Tuning a minibinder against Solirubrobacter CheW

How do you grip a surface that offers mostly small nonpolar side chains and exposed backbone? This site on the chemotaxis protein CheW is largely a proline-rich loop beside short strands, so a binder has to cover shallow greasy patches while satisfying main-chain hydrogen bonds.

Target sequence: MGRERSAGDDVELVAVVVGGQSWAFPLAAVARVVGMVAVSPLPESPMGIRGAVNVGGEIVPVLDLDLRIGRPTTERGPSARLVLARTNTRRVALPVDDVLGVISIERGRIGPPVEQSPAPMAGVASLEDGVLAIYDLDAFLTADDEVALDAALTGAAR

Starting binder, 63 residues: SNDYNLWNIVLIEHKKTGELAAAFVPIPRGTAKETRRSARKALKEVRKKYPDYVVKKFQPIFI

In silico complex, binder last:
């Protein structure tokens, strides 16, 4: 007797806008979404880190997603949000231009890269009217980045 | 800093299993006409490289 395929086969994604394009994060990686707050400089942080924010007393590094897509720094609109998420090593903050919502999609409608993708992608979702690239947040930071962040955040916490 | 390019995301489906996968083909920067020409070329290349798959969708994206 085969396994039932209904609710257990769905993947939930948070759809966002970065650089005028739709992207997604796995919902399981997202803790919450808040309004944009001032980002403080984080001395000696690695390239690709914009700084840090204080969220409920915790200092969280802010990733620079704009550098990944080659978009020049632009003024964010009133819809901008900060997505608080978790990688396999740490909490991170992800500034986005907009949060479009949560979508549920059958796992069979997500295609993994057949070879190395040009960006850290977990997969690509097939939508009725297009595609939606899914970030692999665990691939954003290198091991060297993690070491540099540990040192920088320890200094900031004092 | 990185030099980001425009890429085609090409969703492909295996002819026998129906499993989806994603291929990526770079698009040279240029005019809208050059971009359309590049997209047609990318589809031909994907079909040649992955003959056991059919193309379902494609969409340009900055990466």
């Amino acid at each position: 007797m085969g396994r039932e395929r209904s609710a257990g086969d769905d993947v939930e994604l948070v759809a966002v806008v970065v650089g005028g394009q739709s992207w997604a994060f796995p919902l399981a990686a997202v803790a919450r979404v808040v309004g944009m707050v001032a980002v403080s400089p984080l001395p000696e942080s690695p390239m690709g880190i914009r700084g840090a924010v204080n969220v409920g007393g915790e200092i969280v590094p802010v990733l620079d997603l704009d550098l990944r897509i080659g978009r020049p720094t632009t003024e964010r609109g009133p819809s901008a949000r900060l997505v608080l998420a978790r990688t396999n090593t740490r909490r991170v903050a992800l500034p986005v231009d907009d949060v479009l919502g949560v979508i549920s999609i059958e796992r069979g409608r997500i295609g993994p890269p057949v070879e190395q993708s040009p960006a850290p992608m977990a997969g690509v979702a097939s939508l009725e009217d297009g595609v939606l690239a899914i970030y692999d947040l665990d691939a954003f930071l290198t091991a060297d980045d993690e070491v540099a962040l540990d040192a920088a955040l320890t200094g900031a916490a004092r | 800093s990185n030099d980001y390019n425009l890429w085609n995301i090409v969703l492909i489906e295996h002819k026998k299993t129906g499993e989806l996968a994603a291929a990526f083909v770079p698009i040279p920067r240029g005019t809208a006409k050059e971009t359309r020409r590049s997209a047609r070329k990318a589809l031909k290349e994907v079909r040649k490289k992955y003959p056991d798959y059919v193309v379902k969708k494609f969409q340009p994206i900055f990466i």

All structures and outcomes here are computed, and none comes from an assay. Each step edits the baseline, meaning the best binder so far, and is compared with it.

With Y4M+W7Y in place, the binder is predicted to bind about the same. Its loop residue 4 goes from no steady contact to grazing target Ile69, and Tyr7, in the first strand, rests on target Pro118 as tryptophan did. Either ring seems adequate against that proline. Neither edit is kept.

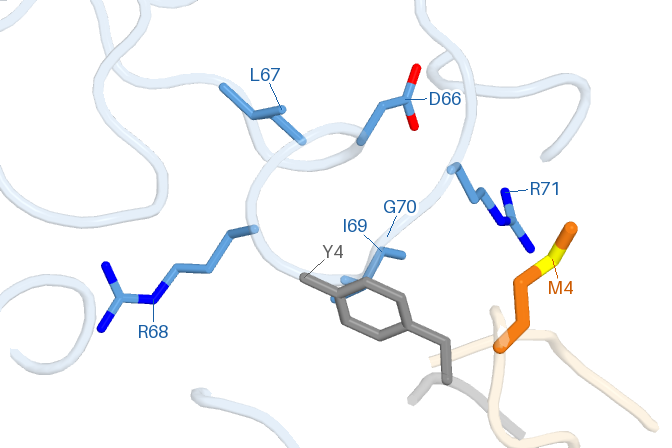
Y4M near target Arg68, Ile69 and Gly70, with the old side chain gray, the new one orange and target residues blue. Here and below, any dashes link polar atoms that lie close in one sampled model; the text follows the consensus of the predictions, so the two can differ.

The L11F+A23L variant is expected to be far less able to bind. Binder Leu11, in the first strand, had covered target Val124, Ser126 and Val131, while binder Ala23, in the second, skimmed target Val114. The variant has no reliable placement. Crowding is plausible, but either enlargement could be responsible, and both are dropped.

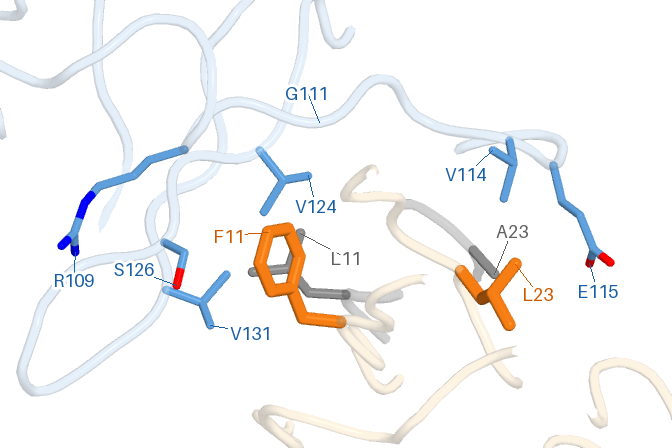
L11F+A23L with target Val114, Val124, Ser126 and Val131.

For this binder, L11F+I63V greatly hinders predicted binding. The terminal Ile63 had lain against target Pro118 and Ala119, and again no dependable complex emerges. Suspicion falls on the shared phenylalanine, though it is never tested alone. The baseline stands.

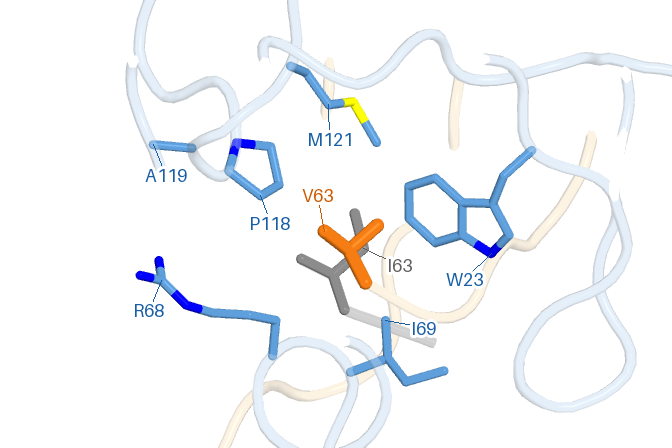
I63V with target Pro118, Ala119 and Met121.

Following F62E, the modelled complex is about equally stable. Binder Phe62, in the third strand, packed against target Gln21 and hydrogen-bonded to it through its own backbone. Glutamate only brushes target Gly19, Gln21 and Trp23, so the ring appears dispensable here. The edit is not adopted.

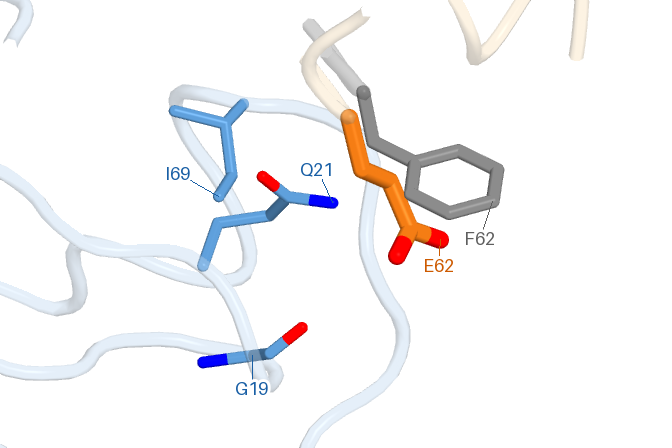
F62E with target Gly19, Gln21 and Ile69.

According to the prediction, I9A+K49N binds better than the baseline. In the binder's first strand, Ala9 retains only a light touch on target Val124, and in its helix, Asn49 gives up lysine's salt bridge to target Glu115. Binder Trp7 and Phe24 gain target Ala119, and binder Leu20 gains target Ile110, while binder Leu11 loses target Val131 and Phe24 loses target Pro113 and Ser117. The sheet may be settling differently, but neither edit can take sole credit. Both carry forward.

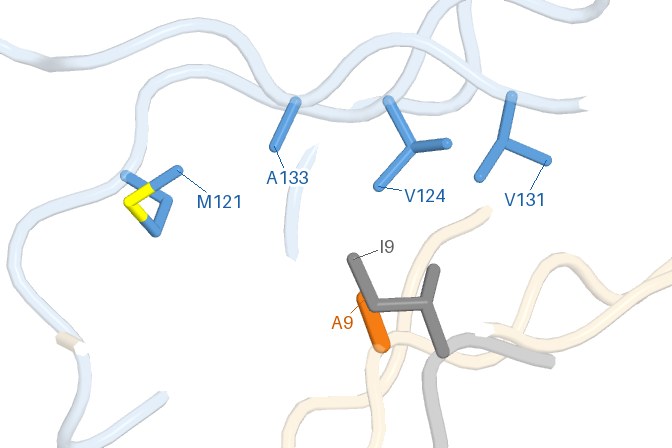
I9A with target Met121, Val124, Val131 and Ala133.

With L11N in place, predicted binding is far worse. Leucine sat on target Val124 and Ser126, and asparagine leaves no credible pose. A similarly sized polar amide probably pays to shed water without replacing the greasy contact. Together with the phenylalanine variants, this suggests a need for a medium aliphatic side chain. Leucine stays.

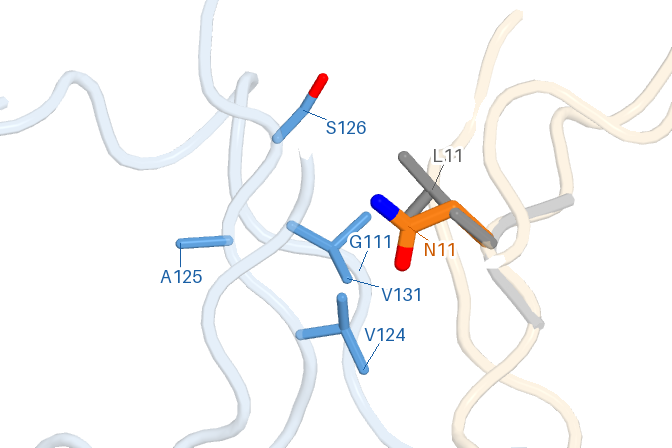
L11N laid onto the earlier design's pose, with target Val124, Ser126 and Val131.

The A21I+I63M variant is expected to be much less able to bind, and its position on the target is unresolved. Binder Ala21, in the second strand, lay just against target Gly111, Pro112 and Val114, and binder Ile63 packed on target Pro120 and Met121 in this baseline. A branched residue at 21 might push the strand away, though methionine could contribute too. Both are discarded.

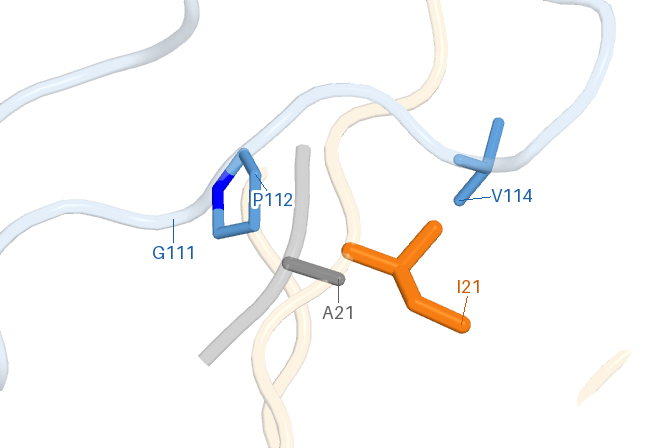
A21I laid onto the earlier design's pose, with target Gly111, Pro112 and Val114.

A22P severely hinders binding in the model, leaving no trustworthy pose. Binder Ala22, in the second strand, made backbone-to-backbone hydrogen bonds with target Pro112 and Val114 and packed on target Val124. Proline has no amide hydrogen to donate and distorts strands, which likely breaks this pairing. Alanine remains.

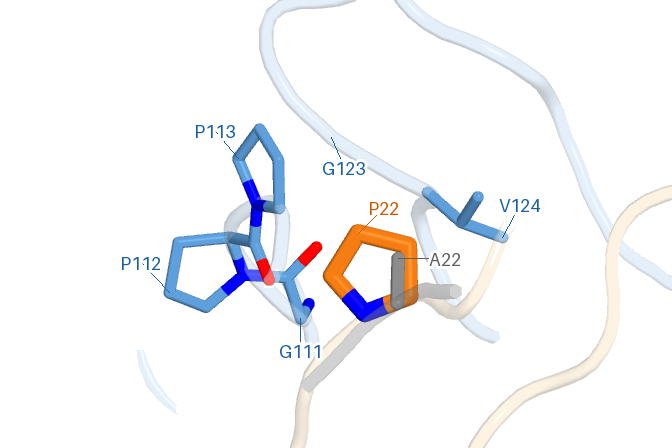
A22P laid onto the earlier design's pose, with target Pro112, Pro113 and Val124.

Following I63W, the complex is predicted to be less stable. Tryptophan keeps isoleucine's contacts with target Pro120 and Met121 and also reaches target Ile69 and Tyr135. The extra contact does not pay, perhaps because the bulky ring fits awkwardly, and the edit is dropped.

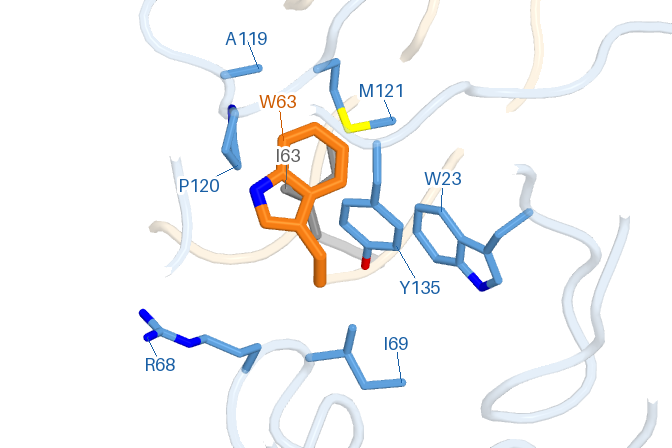
I63W with target Ile69, Pro120, Met121 and Tyr135.

The prediction has N2H+I63V binding worse than the baseline. Binder loop residue 2 loses its faint contact with target Gly70. Val63 leaves target Pro120 and Met121 and merely grazes target Ile69, although binder Tyr4 picks up target Arg68. Isoleucine may be the right size for this patch, but the histidine clouds that reading. Neither edit stays.

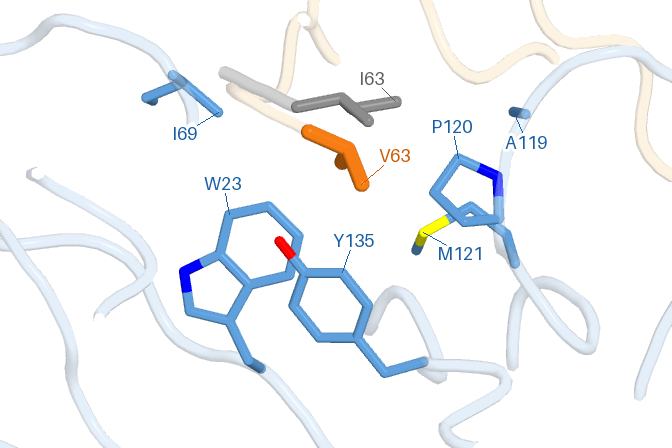
I63V with target Ile69, Pro120 and Met121.

With F62Y in place, the binder is predicted to bind better. Residue 62 keeps its backbone hydrogen bond to target Gln21 and adds one to target Tyr135, still packing on target Ile69 but leaving Arg71. Binder Asn5 also bonds to the backbone of target Arg68. Since glutamate was tolerated earlier, tyrosine plausibly fine-tunes an accommodating position. It joins the baseline.

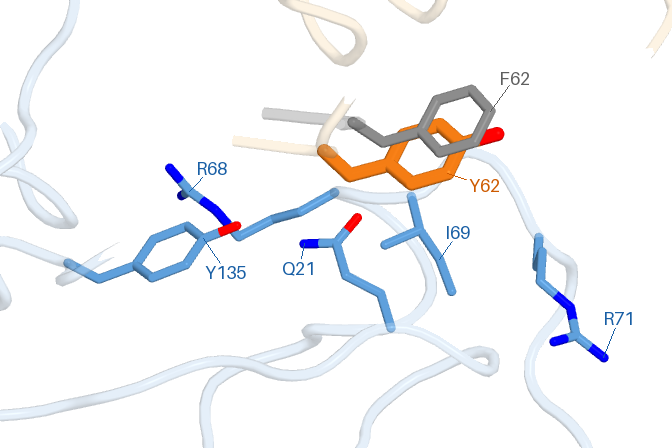
F62Y with target Gln21, Ile69, Arg71 and Tyr135.

The K57I+I61A variant is expected to be far less able to bind and cannot be placed with confidence. Both edits lie in the binder's third strand. Lys57 hydrogen-bonded to target Ser126 and the backbone of Leu127 and Gly130 and lay against target Val131, while binder Ile61 packed on target Gln21. Isoleucine lacks lysine's amine and alanine has little reach, so either loss could matter. Both are rejected.

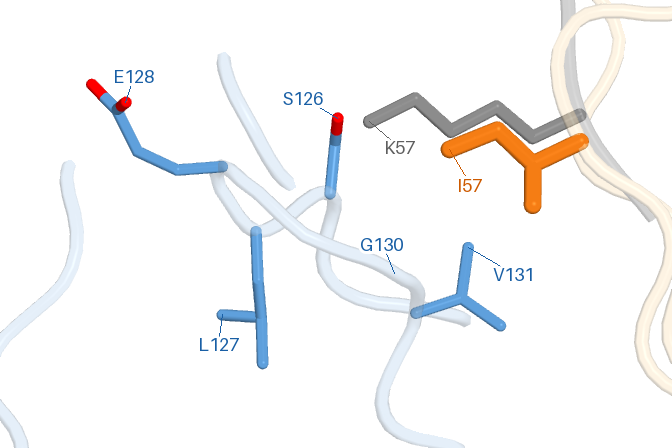
K57I with target Ser126, Leu127, Glu128, Gly130 and Val131.

For this binder, K48A helps predicted binding. Neither side chain at this helix position steadily touches the target. Binder Phe24 trades target Ala119 for Pro113, Ser117 and Pro118, and binder Asn5 loses its bond to target Arg68. The effect is presumably indirect, perhaps through alanine's liking for helices. The edit is kept.

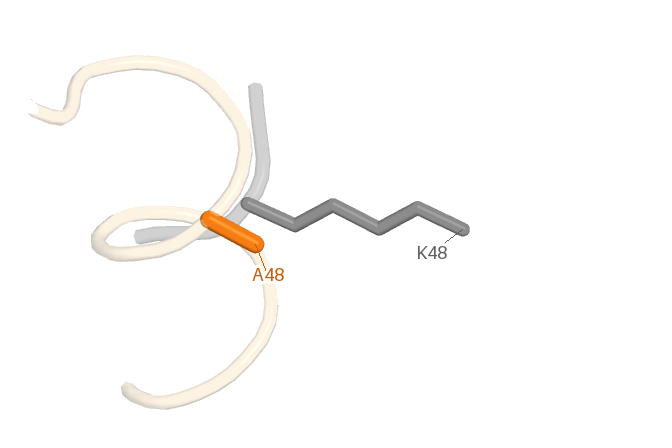
K48A, with no target residue close enough to draw.

Following W7Y+K56L, the computed complex is about as stable as before. Tyrosine again stands in for tryptophan on target Pro118, and binder residue 56, in the third strand, stays clear of the target. Binder Lys57 loses a bond to the backbone of target Glu128 at no evident net cost. The baseline is unchanged.

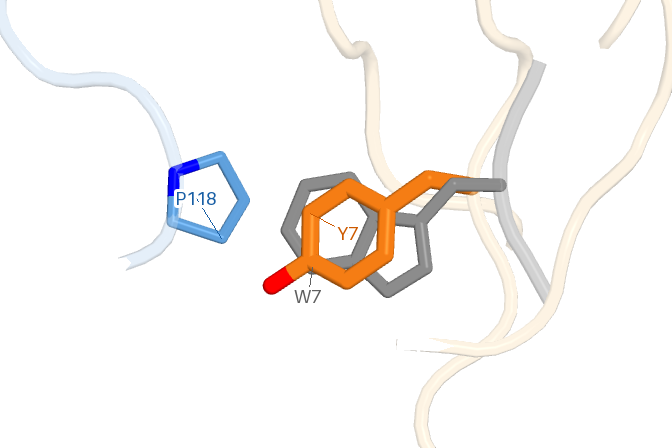
W7Y with target Pro118.

According to the prediction, F24T binds far worse than the baseline. Binder Phe24, in the second strand, spanned target Pro113, Ser117, Pro118, Met121 and Val124. Small, polar threonine probably cannot fill that space, and no convincing complex results. Phenylalanine is retained.

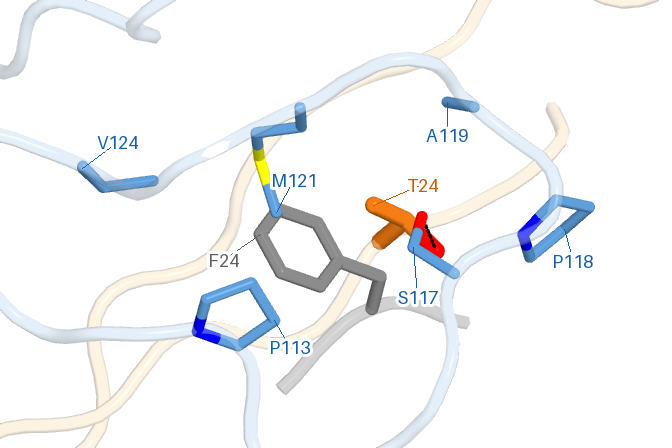
F24T with target Pro113, Ser117, Pro118, Met121 and Val124.

With T35I in place, the binder is expected to bind much worse. This helix position has no steady target contact before or after, yet binder Phe24 loses target Ser117 and Pro118, and binder Lys57 loses its bond to the backbone of target Glu128. The contacts do not reveal how the effect travels, and the edit is dropped.

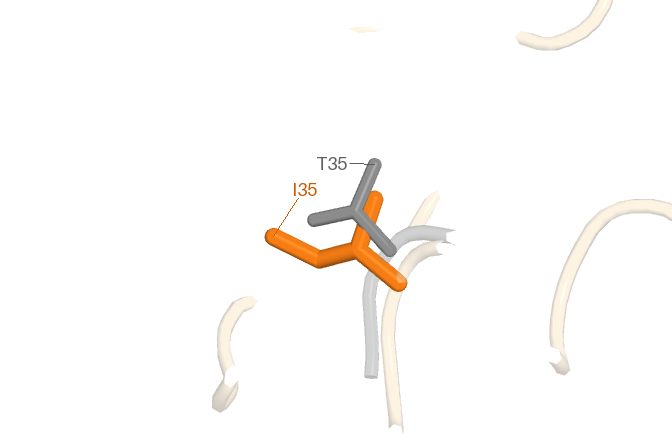
T35I, with no target residue close enough to draw.

The N8L+F58H variant is predicted to be better able to bind. Binder residue 8, in the first strand, remains off the target, while His58, in the third, newly brushes target Val131. Binder Lys57 loses its packing on that valine and its bond to the backbone of target Gly130. These shifts do not explain the gain or separate the edits. Both are kept.

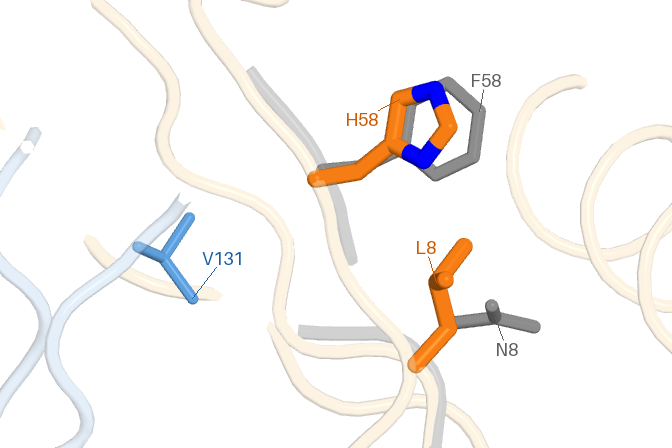
N8L+F58H with target Val131.

The best design overall carries N8L+I9A+K48A+K49N+F58H+F62Y. It is predicted to bind far better than the starting binder, with a confidently modelled interface.

Final sequence: SNDYNLWLAVLIEHKKTGELAAAFVPIPRGTAKETRRSARKALKEVRANYPDYVVKKHQPIYI

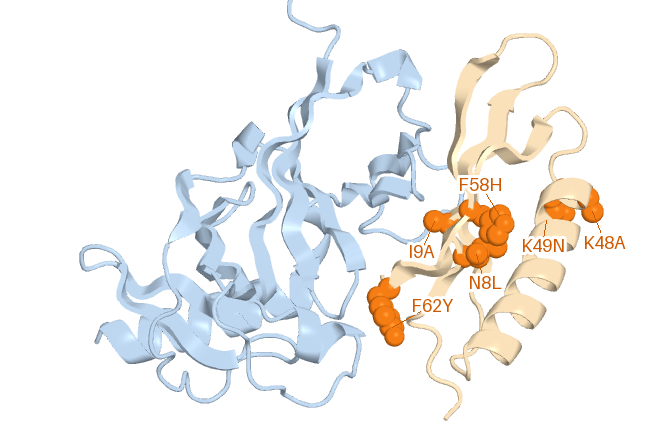
The final complex, target pale blue and binder pale orange, with side chains that differ from the start as orange spheres.

So what does CheW want? The predictions favor a binder strand whose Ala22 pairs with the backbone of target Pro112 and Val114, a broad nonpolar ring at binder 24 against the target's proline-rich loop, and leucine at binder 11 over target Val124 and Ser126. Binder 7 takes either tryptophan or tyrosine against target Pro118. At the binder's tail, they favor Tyr62 near target Gln21 and Tyr135, and Ile63 on target Pro120 and Met121. Small Ala21, hydrogen-bonding Lys57 and nonpolar Ile61 in the binder look worth preserving, though each was changed only in a pair.

They disfavor proline at binder 22, asparagine or possibly a ring at 11, a small polar residue at 24 and tryptophan at 63. The salt bridge to target Glu115 appears expendable. Positions off the interface need care too, since the predictions favor alanine at binder 48 and strongly disfavor isoleucine at 35.